Client: The target is 5-formyltetrahydrofolate cyclo-ligase from a Bacteroidota bacterium.

Target sequence: MQPEKQKLRSHFLEIRNGIPEDQYLKNSTAIRKRLLTWDQLCTARTIHTYLSIPEHREVDTRMLVPELLDMGKRVVVPVIQPQYELRHVYVTKHTQFETGRWGVAEPVDGEEADPGVLDLILVPMVAGDREKHRIGYGKGFYDRFLRQTRAVTAGLLFEQTRYSGCFPSEPHDHPLDVLVTEDAIY

Starting minibinder: DEEDRRFFKRFRRYLNRDFRREYGFDDDDIELLMIILRLLFRNSDIRERLERNPRAAVRFVIYEFIRQ

Structure prediction before any mutation:
């Protein structure tokens, strides 16, 4: 692992975690409003999104999911399996959620979605660079999923963690199609 | 404080002994997981979770690591 990449990762983790709660919620709301008026999202039928964990200060998707469902979108969320495998399951307004093995809310008894049906994927991230690469932990778990689909990929991050330089690349890194911040879609 | 330091040392030992091989973590991964833990420890009720059920707490920390 490159020491330079480790330092950048730690740096942006500290920045993201340091965002005050009121600013975090305000910026997440701005991102949500931007997404809901974005033509790419408005025309998408099937949208994959992560379920946010506010303690990590990732862009908050908790209010976005019910709004997507109210718009008539098919919404798919990831469920992480014990061996780093991802299941992708549809959720509805009636989906029951329970705290799973990871200590986070997970849907109970969801129909599995084929990655091939996805039109748009909302991607969690610590930071994104000039070329729209995520800074990750170097294991490529999410990148493998992203290669299985032709969906448009939109990274959700705060402007404070949008890096003007380039992260050191790995052979399997997958750039996203766009980055969405409280300020703009890039 | 000393209780926090003891807790973080215990968590690192638990990561290395019980989770390192299963997930293929190297030393850099362990350091990143410890950074994530410290951030969670400052900003949430995760301290209570860590104290009551270390296995579940470790999984919660690992969850952030494997999604990114």
């Amino acid at each position: 692992m490159q020491p330079e990449k480790q330092k950048l990762r730690s740096h942006f983790l500290e920045i993201r975690n340091g965002i005050p709660e009121d600013q975090y919620l305000k910026n997440s709301t701005a991102i949500r409003k931007r997404l809901l008026t974005w033509d790419q999202l408005c025309t998408a039928r099937t949208i994959h999104t992560y379920l946010s964990i506010p303690e990590h200060r990732e862009v908050d998707t908790r209010m976005l999911v019910p709004e997507l469902l109210d718009m008539g979108k098919r919404v798919v969320v990831p469920v992480i399996q014990p061996q780093y495998e991802l299941r992708h399951v549809y959720v509805t307004k009636h989906t029951q959620f329970e705290t799973g093995r990871w200590g986070v809310a997970e849907p109970v008894d969801g129909e599995e979605a084929d990655p091939g049906v996805l039109d748009l994927i909302l991607v969690p991230m610590v930071a994104g660079d000039r070329e729209k690469h995520r800074i990750g932990y170097g294991k490529g778990f999410y990148d493998r999923f992203l290669r299985q689909t032709r969906a448009v990929t939109a990274g959700l991050l705060f402007e404070q963690t949008r890096y003007s330089g380039c992260f050191p690349s790995e052979p399997h890194d997958h750039p996203l199609d766009v980055l969405v911040t409280e300020d703009a879609i890039y | 404080d000393e209780e926090d330091r003891r807790f973080f040392k215990r968590f690192r030992r638990y990561l290395n002994r019980d989770f390192r091989r299963e997930y293929g973590f190297d030393d850099d991964d362990i350091e990143l997981l410890m950074i994530i833990l410290r951030l969670l420890f400052r900003n949430s009720d995760i301290r209570e979770r860590l104290e009551r059920n270390p296995r579940a707490a470790v999984r919660f920390v690992i969850y952030e690591f494997i999604r990114q």

Consultant: All structures and binding outcomes here are computed predictions, not measurements.

Client: The first variant swaps the binder's L to F at position 32 and F to Y at position 65. L32 touches target R9 and Y137, and F65 touches Y137 and K139. Is predicted binding diminished?

Consultant: No, it is about the same, so the starting design remains our template. F32 meets target Q6 and R9, while Y65 keeps its packing and hydrogen-bonds to Y137's backbone, with no evident net benefit.

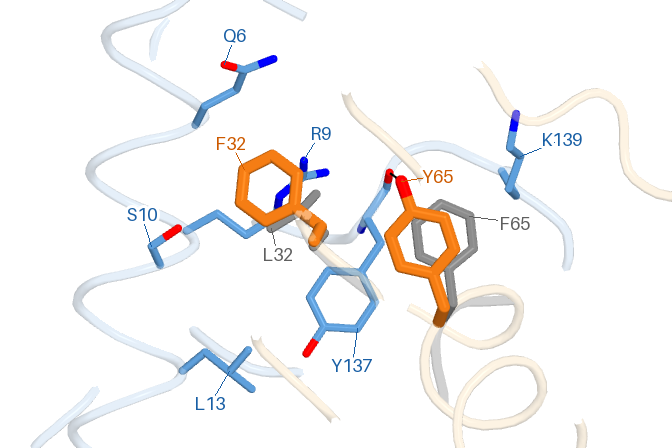
The swaps at binder positions 32 and 65, old side chains gray and new ones orange, with target residues including R9, Y137 and K139 in blue. Each close-up shows one of several predicted models, with close polar atoms joined by dashes; the text counts only contacts that most of the models share.

Client: Next come Y to E at position 63 and R to K at position 67. Y63 lies against target I53, I80, W102 and V104; R67 touches I80 and salt-bridges E58. Is the binder likely to be stickier?

Consultant: No, it is predicted to be far less sticky, and no reliable bound arrangement emerges. A charge in that hydrophobic patch is probably costly, though either swap could be responsible.

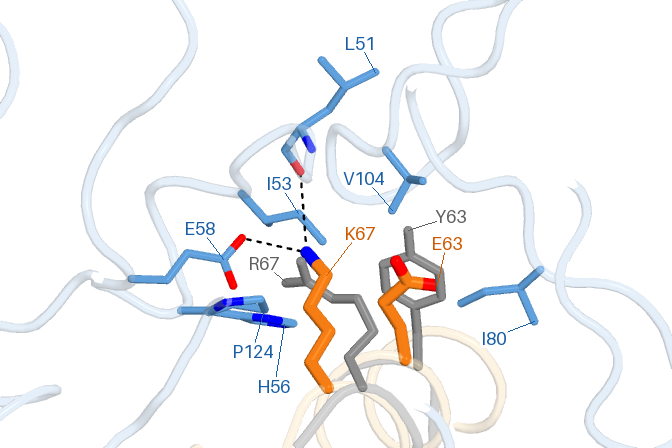
The swaps at positions 63 and 67, with target I53, E58, I80 and V104.

Client: Binder R49 hydrogen-bonds to the backbone of target G103. Would R to M at position 49 strengthen the modelled grip?

Consultant: No, predicted binding stays roughly where it was. Methionine rests against target W102, perhaps offsetting the lost bond. The template stands.

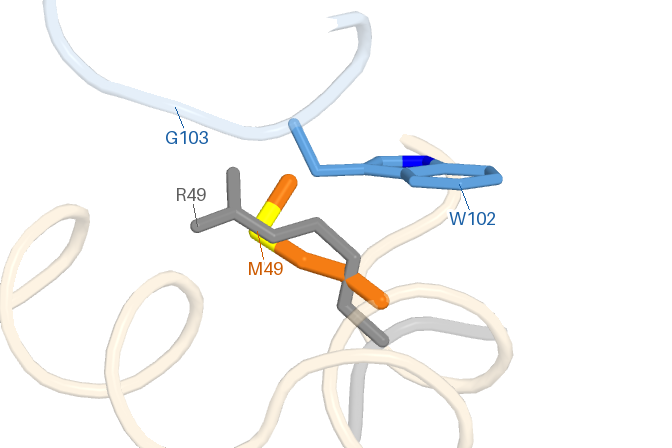
R to M at position 49, with target W102 and G103.

Client: The binder's last residue, Q68, touches target M125, V126 and Y137, with hydrogen bonds to V126 and R134. Does Q to N at position 68 cost us anything?

Consultant: No, it gains predicted binding and becomes the template. N68 packs against target Y137, and their backbones form a hydrogen bond. The shorter side chain may let the chain end settle more comfortably.

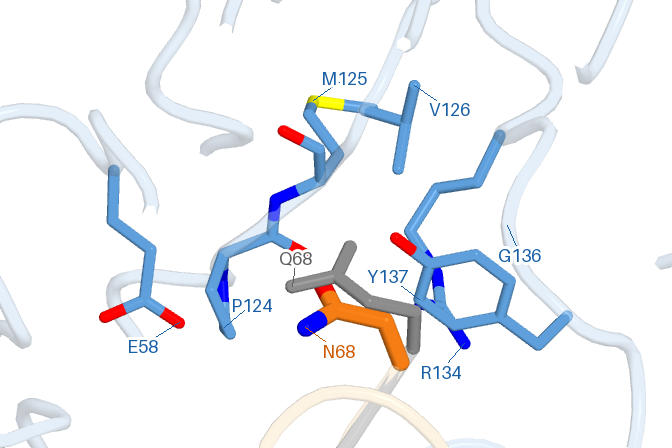
Q to N at position 68, with target V126, R134 and Y137.

Client: In the binder's second helix, D28 touches target Q6. With D to Y at position 28, is the variant expected to bind more tightly than the template?

Consultant: No; predicted binding is weaker. The tyrosine finds no lasting partner, so it seems to give up a contact for nothing.

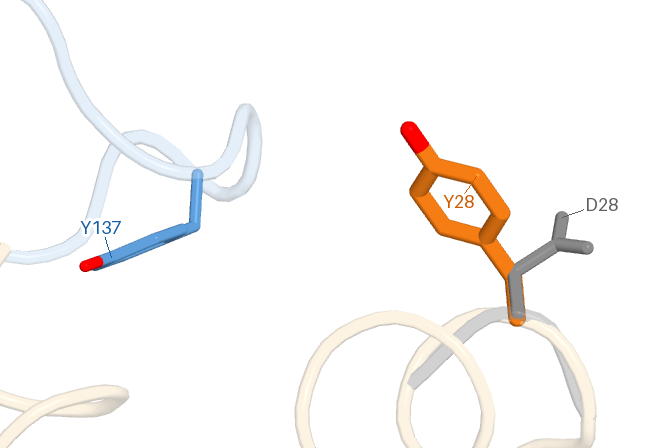
D to Y at position 28, with target Y137 and the old binder overlaid on the new pose.

Client: Further along that helix, L40 touches target E55 and H56. Is predicted binding diminished by L to H at position 40?

Consultant: Yes, diminished. Histidine keeps only H56, and binder L39 and F60 lose contacts too. A rigid, polar ring may fit poorly here.

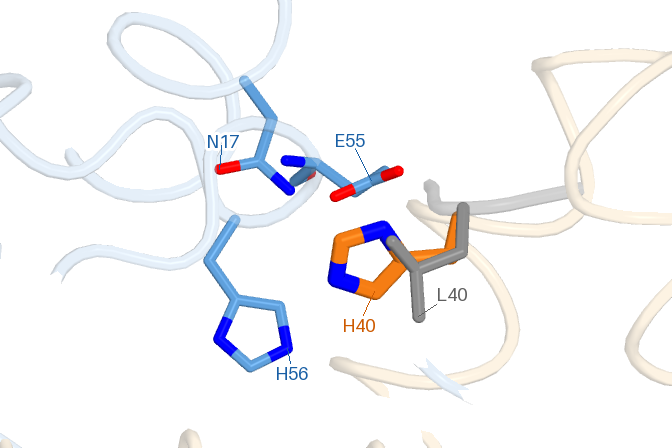
L to H at position 40, with target N17, E55 and H56.

Client: Binder I36 leans on target Y137. Is I to V at position 36 likely to make the binder stickier?

Consultant: No, it is predicted to be less sticky. Valine still reaches Y137, so the contacts offer no clear explanation.

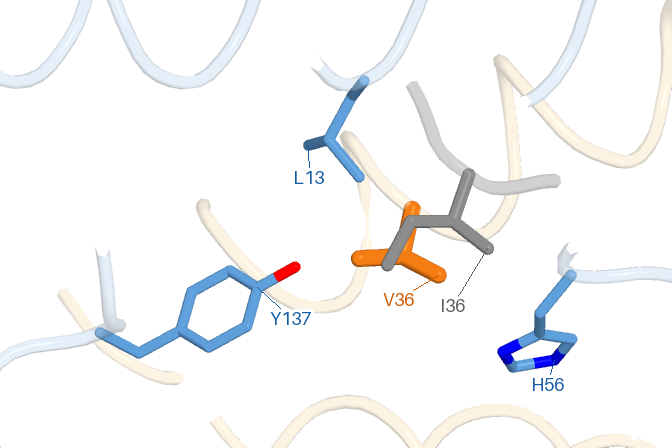
I to V at position 36, with target L13, H56 and Y137.

Client: Take D to H at position 28 with L to M at position 32, where the template touches target Q6 and R9 respectively. Would they strengthen the modelled grip?

Consultant: No, predicted binding stays about level, and neither is kept. Both new residues graze target Y137, and M32 also brushes R9. Elsewhere, a new salt bridge from binder D26 to target K139 may offset packing lost by binder L39.

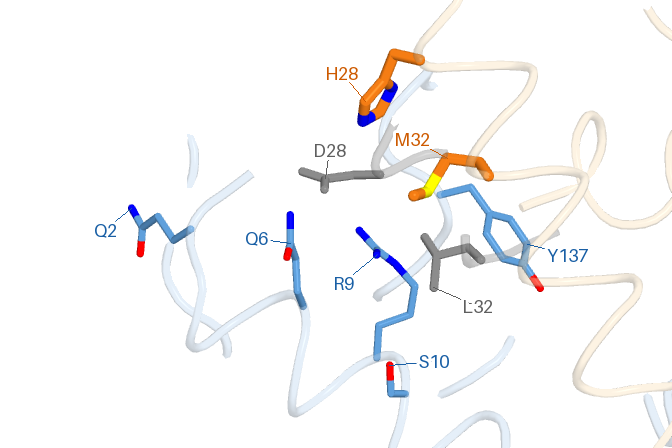
The swaps at positions 28 and 32, with target Q6, R9 and Y137.

Client: Now F to Y at position 19 and L to R at position 32. F19, in the first helix, has no stable target contact; L32 touches target R9. Do they cost us any predicted binding?

Consultant: No, predicted binding improves, and both enter the template. Y19 meets target R101 and W102, R32 meets M1 and Y137, and binder E22 gains a salt bridge to R101. Engaging the first helix more fully may help, but neither swap can be credited alone.

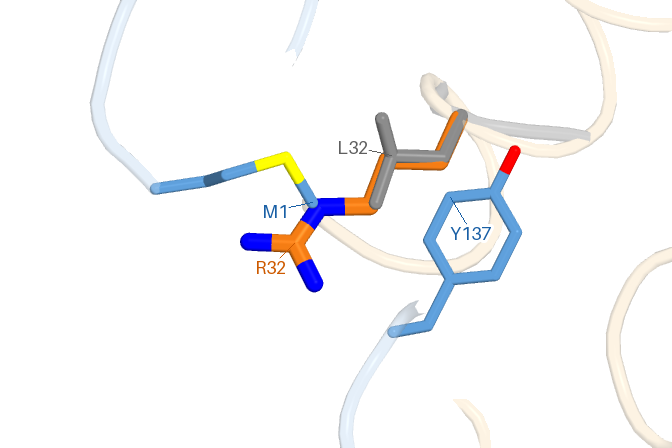
L to R at position 32, with target M1 and Y137 and the old binder overlaid on the new pose.

Client: In the binder's fourth helix, R59 lies against target R101 and W102. With R to Q at position 59, is binding expected to be tighter than the template's?

Consultant: No; it is predicted to be weaker. Glutamine keeps both contacts and adds a hydrogen bond to R101's backbone. However, binder Y23 and I66 lose their packing against target Y84, which may outweigh that bond.

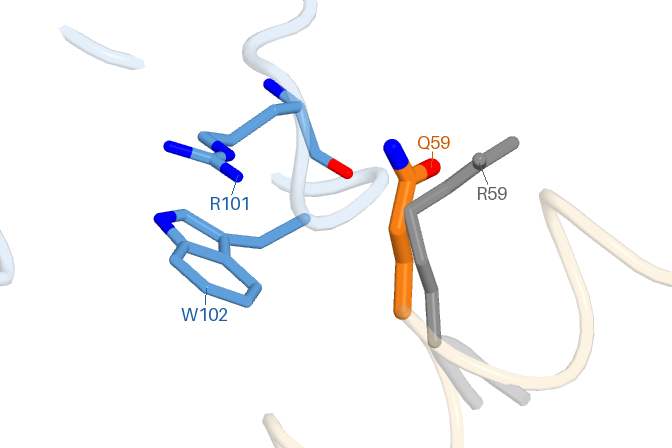
R to Q at position 59, with target R101 and W102.

Client: Binder N68 shares a backbone hydrogen bond with target Y137. Is predicted binding diminished by N to W at position 68?

Consultant: Yes, greatly. Tryptophan touches target R9, L13, V126, G136 and Y137, but the backbone bond disappears, as does the bond from binder Y63 to target E58. Its bulk probably displaces the surrounding interface.

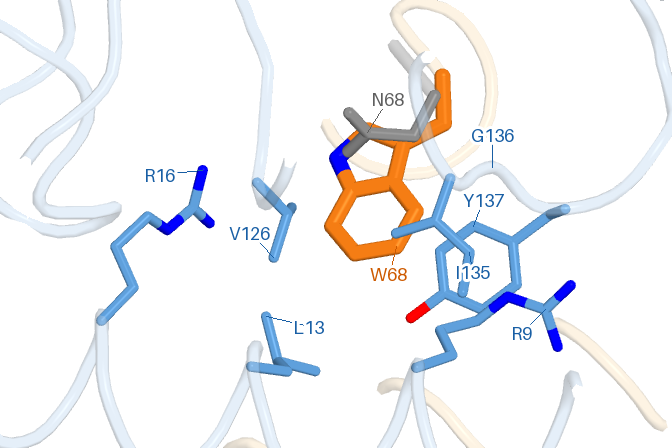
N to W at position 68, with target R9, L13, V126 and Y137.

Client: What about R to F at position 49 with F to Y at position 60? Both old residues now touch target E55, and F60 also touches H56. Is the binder likely to be stickier?

Consultant: No, it is predicted to be far less sticky. F49 has no lasting contact. Y60 hydrogen-bonds to the backbones of target E55 and H56, yet binder Y63 loses target E58. Accommodating the hydroxyl may disturb the helix, though the swaps' effects cannot be separated.

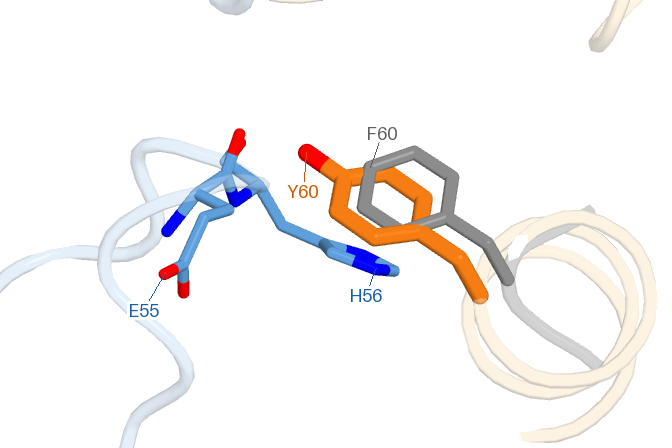
F to Y at position 60, with target E55 and H56.

Client: In the current template, L40 touches target N17. Would L to A at position 40 strengthen the modelled grip?

Consultant: Yes, it strengthens predicted binding and joins the template. Alanine only skims N17, but binder Y23 gains a hydrogen bond to target W102, and binder N68 packs against target Y137. Given histidine's result, a small residue here may let the rest seat better.

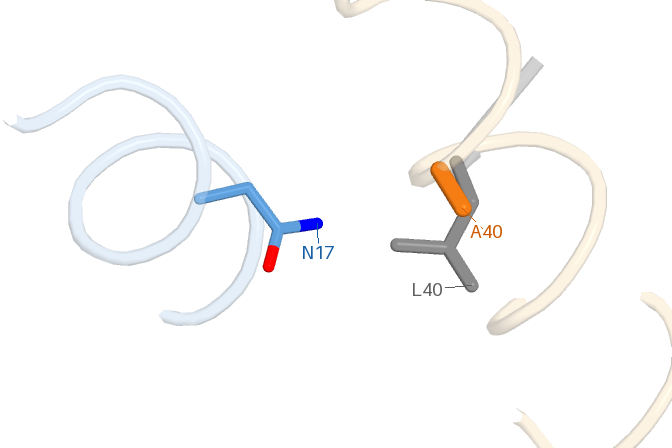
L to A at position 40, with target N17.

Client: Consider Y to P at position 63 and E to S at position 64. Y63 touches target I53, H56, I80 and W102 and hydrogen-bonds to E58. E64 touches target L13, salt-bridges R16 and hydrogen-bonds to H56. Do these swaps cost us anything?

Consultant: Yes, a great deal of predicted binding is lost. P63 reaches only target W102 and V104, and S64 scarcely meets glutamate's partners. Lost polar bonds probably matter, and proline may also distort the helix.

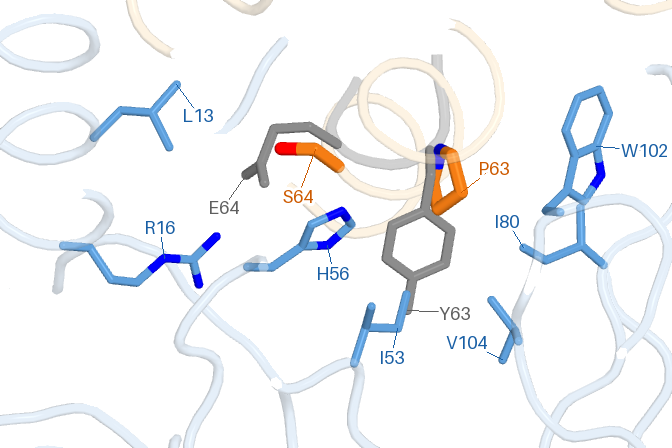
The swaps at positions 63 and 64, with target R16, I53, H56 and W102.

Client: Binder I62 rests on target W102. With I to Y at position 62, is the variant expected to bind more tightly than the template?

Consultant: No; predicted binding is weaker. Tyrosine still touches W102, but binder Y23 loses its hydrogen bond there and binder Y63 its packing. The larger ring may crowd its neighbours.

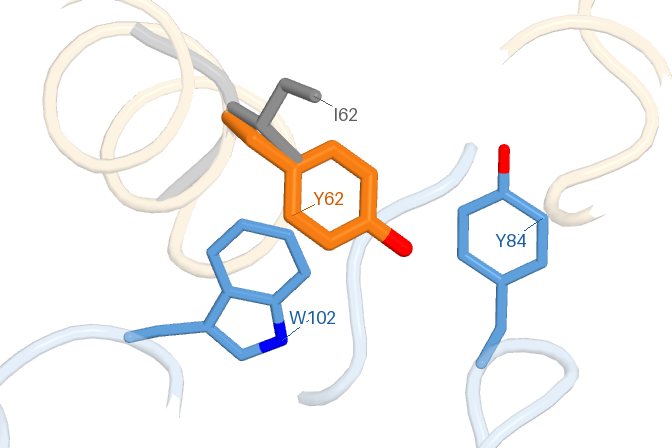
I to Y at position 62, with target Y84 and W102.

Client: Which design comes out best overall?

Consultant: The template carrying Y19, R32, A40 and N68. It is predicted to bind far better than the start, with a confidently modelled interface.

Final sequence: DEEDRRFFKRFRRYLNRDYRREYGFDDDDIERLMIILRLAFRNSDIRERLERNPRAAVRFVIYEFIRN

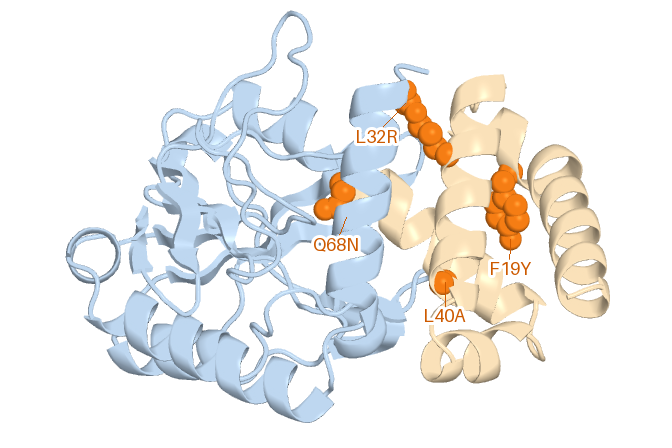
The final complex, with the target pale blue, the binder pale orange and side chains that differ from the start as orange spheres.

Client: So what does this target want from a binder?

Consultant: The predictions favor an interface centred on the binder's fourth helix. There, aromatic Y63 covers target I53, I80 and W102 and bonds to E58, acidic E64 pairs with target R16, and basic R67 with target E58. Hydrophobic F60, I62, F65 and I66 pack around them.

From the binder's first helix, Y19 and Y23 flank target W102. In the second, D29 and R42 pair with target K139 and E14, while I36 and L39 supply nonpolar packing. The predictions also favor alanine at 40, arginine over glutamine at 59 and compact asparagine at 68; Y19 and R32 are supported only as a pair.

They disfavor tyrosine at 28 or 62, histidine at 40, tryptophan at 68 and valine at 36, along with the double swaps that remove Y63 or combine F49 with Y60. Extra contacts at one position appear to be worth little when they unsettle those around target E58, Y84 and W102.